A phenylalanine on a loop of the flagellar assembly factor FliW, from Planococcaceae, marks the site where a 63-residue minibinder is modelled to sit. Every structure and outcome here is computed, and nothing has been measured.

Target sequence: MNTTFQLPEGLLGFEDIQELTLTPVDVPFDATFYELQSSEVGIGFIAVDPFKIESSYKVALDEDTLEKLEVEASEDVIVLSLVTLKKSLDTSTTNLKAPLIFNLRTKKAIQWVHTSTDFSVKHPLKGDA

Starting binder: NPGVNLTDEEAKALLRERYPNPPEVEVKGIEYEEGEGDTVDVAIRFESQYDTAFVFKTRVKKQ

That residue, the target's Phe14, forms a hydrophobic patch with Ile43 and Phe45. The binder's third strand pairs with the target backbone at Gly42 and Gly44. Each candidate is built from, and compared with, the working design, meaning the best so far.

What does Phe54Asn do in the binder's third strand? It is predicted to be severely damaging. Phe54 rests against the target's Phe14, Ile43 and Phe45, and with asparagine the binder cannot be placed reliably. A small polar amide probably suits this oily patch poorly.

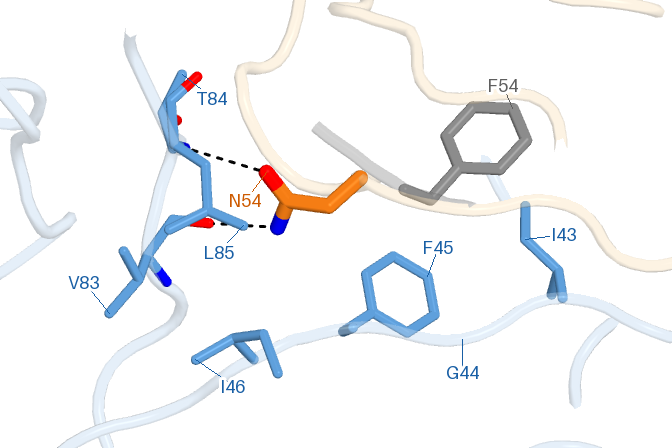
Phe54Asn, with the old side chain gray, the new one orange and target residues, including Ile43 and Phe45, blue. Each close-up shows one of several predicted models, with close polar atoms joined by dashes; the text counts only contacts that most of the models share.

How does Phe54Val fare? It is predicted to be tolerated, with no clear gain, so Phe54 stays. Valine reaches the same target residues, suggesting that a hydrophobic side chain can serve here without a ring.

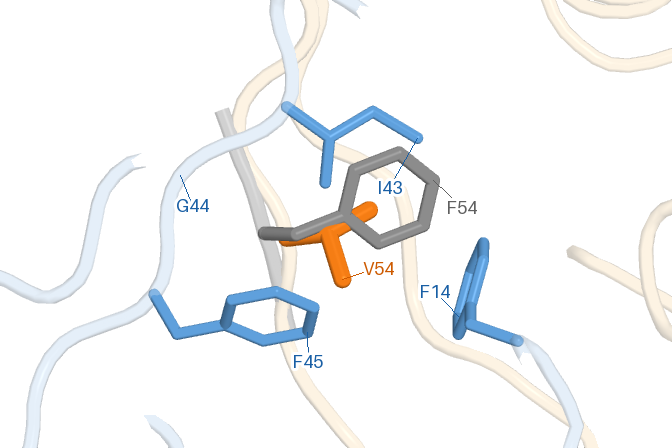
Phe54Val beside target Phe14, Ile43 and Phe45.

What about Asp51Met, earlier in that strand? This change is predicted to be damaging. Methionine still touches the target's Lys122, but the salt bridge to it disappears, as does a backbone hydrogen bond to target Thr84. The binder's Glu47 also loses its bridge to target Lys86. Negative charge appears useful near these lysines.

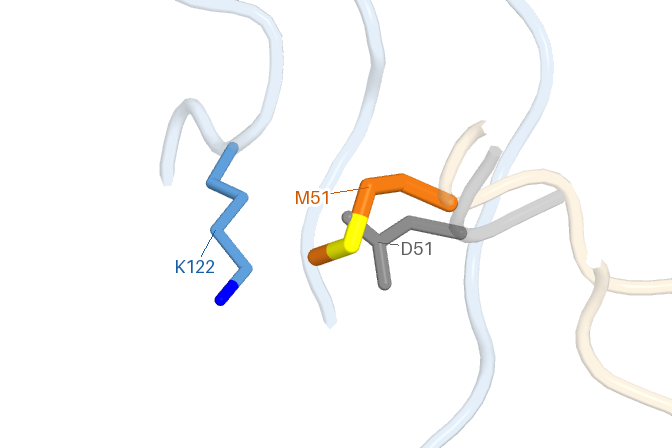
Asp51Met beside target Lys122.

What happens with Pro2Asp/Val55His? The pair is predicted to be advantageous and enters the working design. Loop position 2 has no lasting target contact either way. In the third strand, His55 keeps valine's backbone pairing with target Gly44, adds hydrogen bonds to Glu35 and the Gly44 backbone, and nestles against both and Phe45. Histidine looks the likelier contributor, though this candidate cannot separate the two.

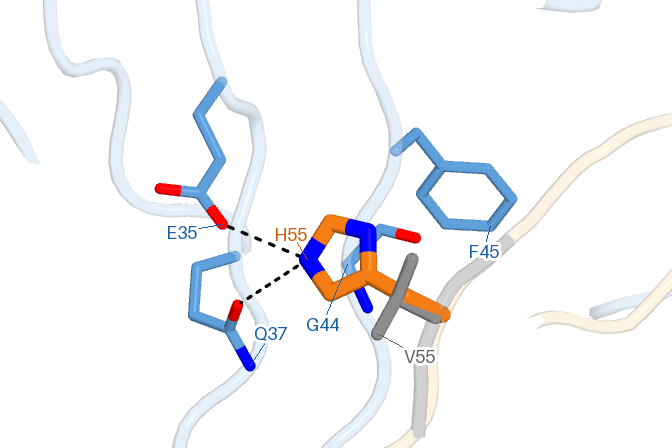
Val55His among target Glu35, Gln37, Gly44 and Phe45.

How does Arg18Ile/Tyr19Thr affect the first helix and following loop? It is predicted to be highly damaging, leaving no dependable placement. Arg18 normally hydrogen-bonds to the target backbone at Ser39 and Glu40, while Tyr19 covers target Phe14, Asp16, Ile17, Val41 and Ile43. Shorter side chains probably cannot reach as far, but neither change can be blamed alone.

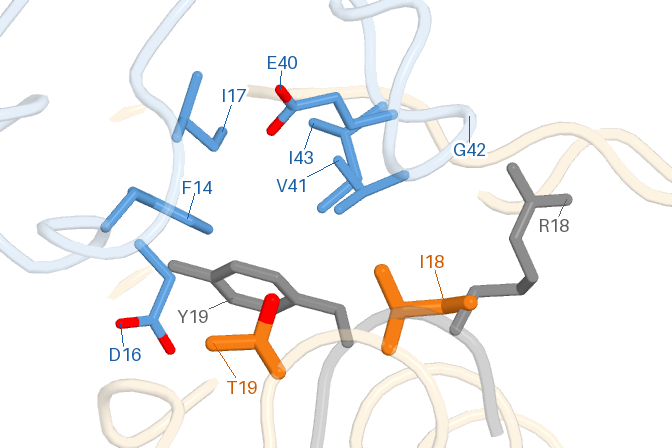
Arg18Ile/Tyr19Thr near target Phe14, Asp16, Ile17, Glu40 and Val41.

What follows from His55Leu? The candidate is predicted to be damaging. Leucine retains only the backbone pairing with target Gly44, giving up the contacts with Glu35 and Phe45. Since the binder's Asp2 is still present, this supports a contribution from histidine itself.

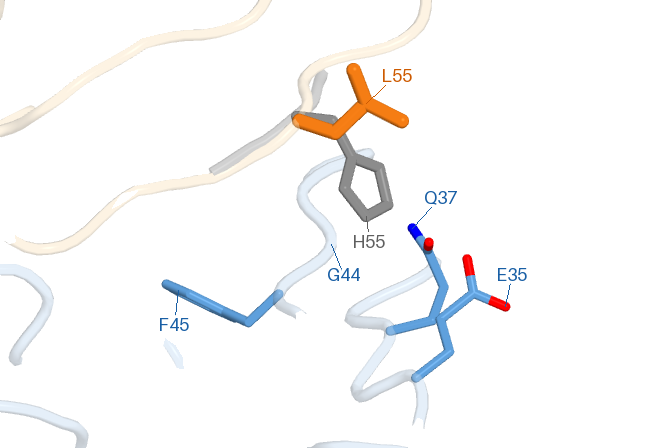
His55Leu with target Glu35, Gln37, Gly44 and Phe45.

And Phe54Trp? It is predicted to be strongly damaging, and the binder's position becomes uncertain. Tryptophan is hydrophobic, like phenylalanine and valine, but its double ring may be too bulky for the space by target Phe14, Ile43 and Phe45.

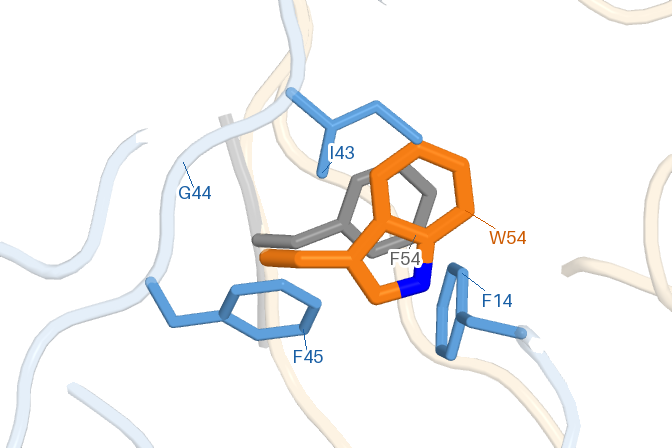
Phe54Trp next to target Phe14, Ile43 and Phe45.

What does Ala13Lys do in the first helix? It is predicted to be advantageous and is carried forward. Neither residue makes steady contact with the target, so the contacts do not explain the gain.

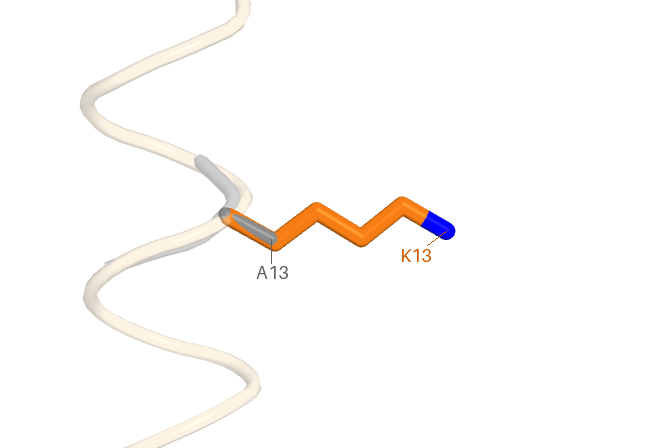
Ala13Lys, with no target residue near enough to be drawn.

How does the loop change Pro23Glu turn out? It is predicted to be very damaging. Proline leans on the target's Phe14, whereas glutamate finds no steady partner, and the binder's Arg18 loses touch with target Val41. Proline may supply both a nonpolar surface and a stiffer loop.

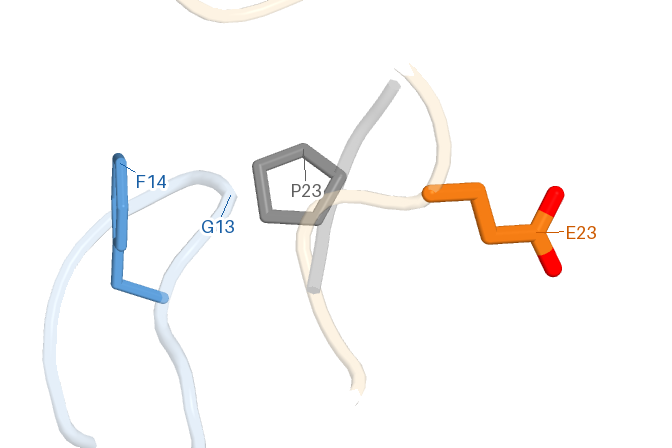
Pro23Glu near target Gly13 and Phe14.

What comes of Ser48Thr in the second strand? This change is predicted to be advantageous and joins the working design. Serine has no lasting target contact, but threonine meets the target's Phe14, which the binder's Thr52 stops touching. The added methyl group plausibly fits against the ring.

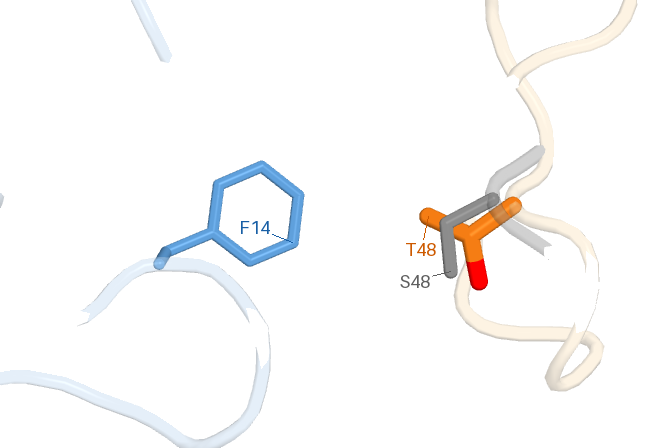
Ser48Thr beside target Phe14.

What is the effect of Arg18Tyr? It is predicted to be severely damaging. Tyrosine only grazes target Val41 and loses arginine's hydrogen bonds to the Ser39 and Glu40 backbone. The binder's Tyr19 also loses its bond to target Glu15. Arginine's reach and hydrogen-bond donors seem well matched to this target loop.

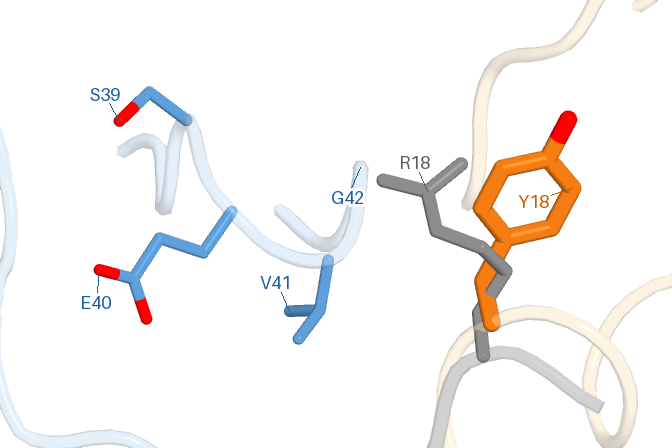
Arg18Tyr alongside target Ser39, Glu40 and Val41.

Where does Lys57Ser, in the third strand, leave the design? It is predicted to be tolerated, with little difference, and Lys57 remains. The salt bridge to target Glu35 goes while the backbone pairing with Gly42 persists, so that bridge appears dispensable.

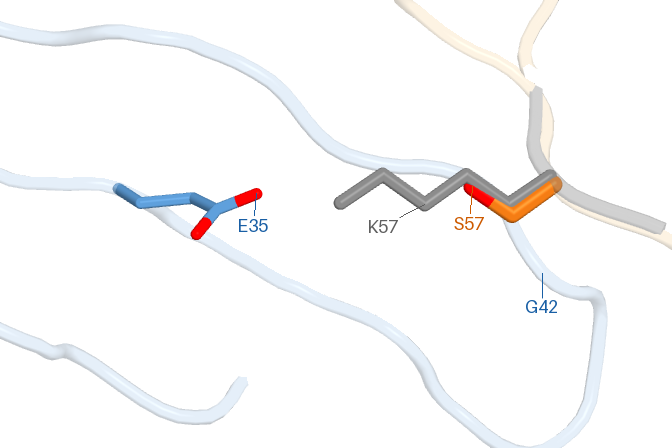
Lys57Ser with target Glu35 and Gly42.

How about Ala53Leu in the same strand? It is predicted to be damaging. Leucine keeps alanine's contact with target Thr84 and adds Leu85, so the contacts alone do not account for the setback. Crowding is one possibility.

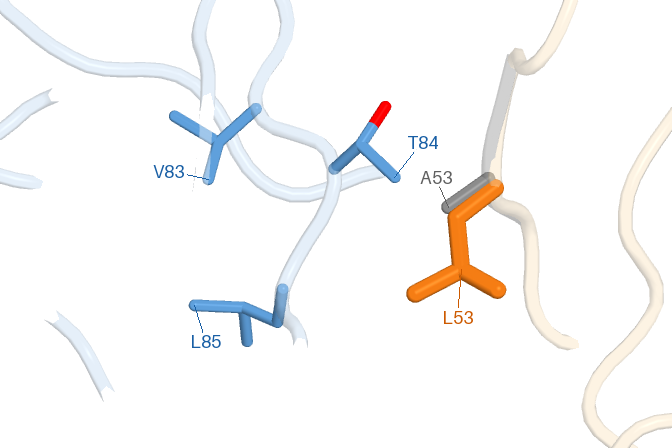
Ala53Leu near target Val83, Thr84 and Leu85.

What does Pro23Asn bring? This candidate is predicted to be highly damaging. Asparagine trades the contact with target Phe14 for contact with Gly13, including a hydrogen bond to its backbone. Meanwhile the binder's Arg18 loses its bond to target Ser39, and Tyr19 its bonds to target Glu15 and Asp16. As with glutamate, removing proline may unsettle nearby binder residues.

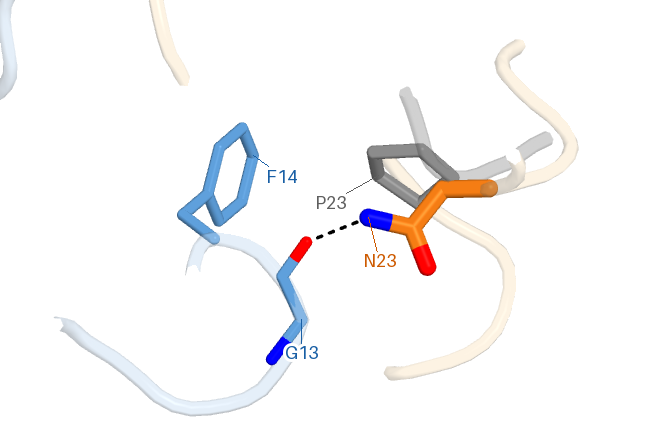
Pro23Asn beside target Gly13 and Phe14.

How does the design respond to Tyr19Phe? The change is predicted to be strongly damaging. The ring keeps most of its neighbours, but loses target Ile17 and the hydrogen bonds to the Glu15 and Asp16 backbone. The binder's Arg18 also lets go of target Ser39 and Val41. Tyrosine's hydroxyl probably anchors this region.

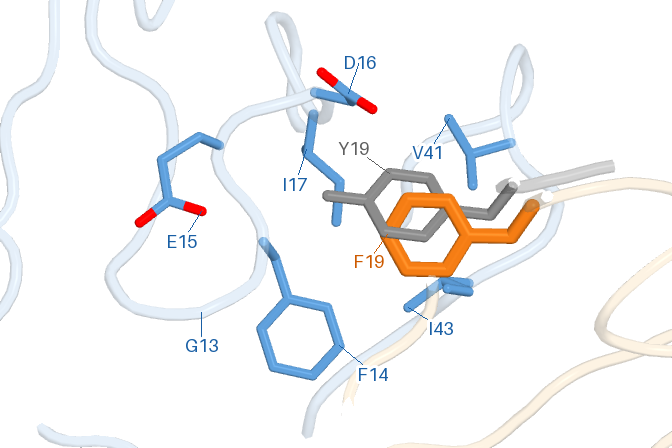
Tyr19Phe among target Phe14, Glu15, Asp16, Ile17, Val41 and Ile43.

What results from Asp51Ala/Phe54Tyr? Together they are predicted to be very damaging, with no trustworthy placement of the binder. Alanine removes the charge that now pairs with target Lys86, and tyrosine brings a hydroxyl to the hydrophobic patch. Either or both could be responsible.

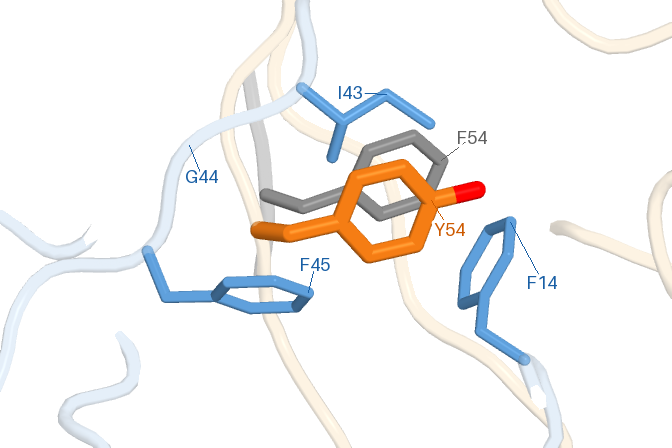
Phe54Tyr with target Phe14, Ile43 and Phe45.

The best design carries Pro2Asp/Ala13Lys/Ser48Thr/Val55His and is predicted to be far better than the start, with a confidently modelled interface.

Its sequence: NDGVNLTDEEAKKLLRERYPNPPEVEVKGIEYEEGEGDTVDVAIRFETQYDTAFHFKTRVKKQ

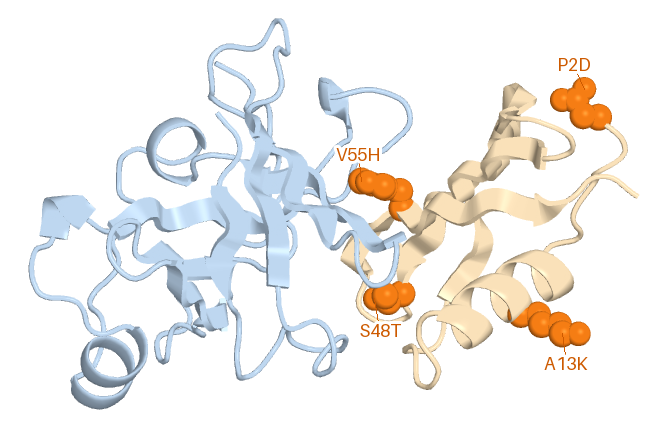
The whole final complex, with the target pale blue, the binder pale orange and side chains that differ from the start as orange spheres.

For this target, the predictions favor a binder strand paired with the backbone of FliW's Gly42 and Gly44, and nonpolar cover for its Phe14, Ile43 and Phe45. That cover comes from phenylalanine or valine at binder position 54, helped by threonine at 48 and proline at 23. Around it they favor specific polar partners: Arg18 for the target backbone at Ser39 and Glu40, Tyr19 with its hydroxyl for the backbone at Glu15 and Asp16, His55 for target Glu35 and Gln37, and Asp51 near target Lys86 and Lys122. Binder position 57 can do without its charge.

The predictions disfavor a small polar or oversized side chain at binder position 54, leucine at 53 or 55, and methionine at 51. They also weigh heavily against giving up the arginine at 18, the hydroxyl at 19 or the proline at 23.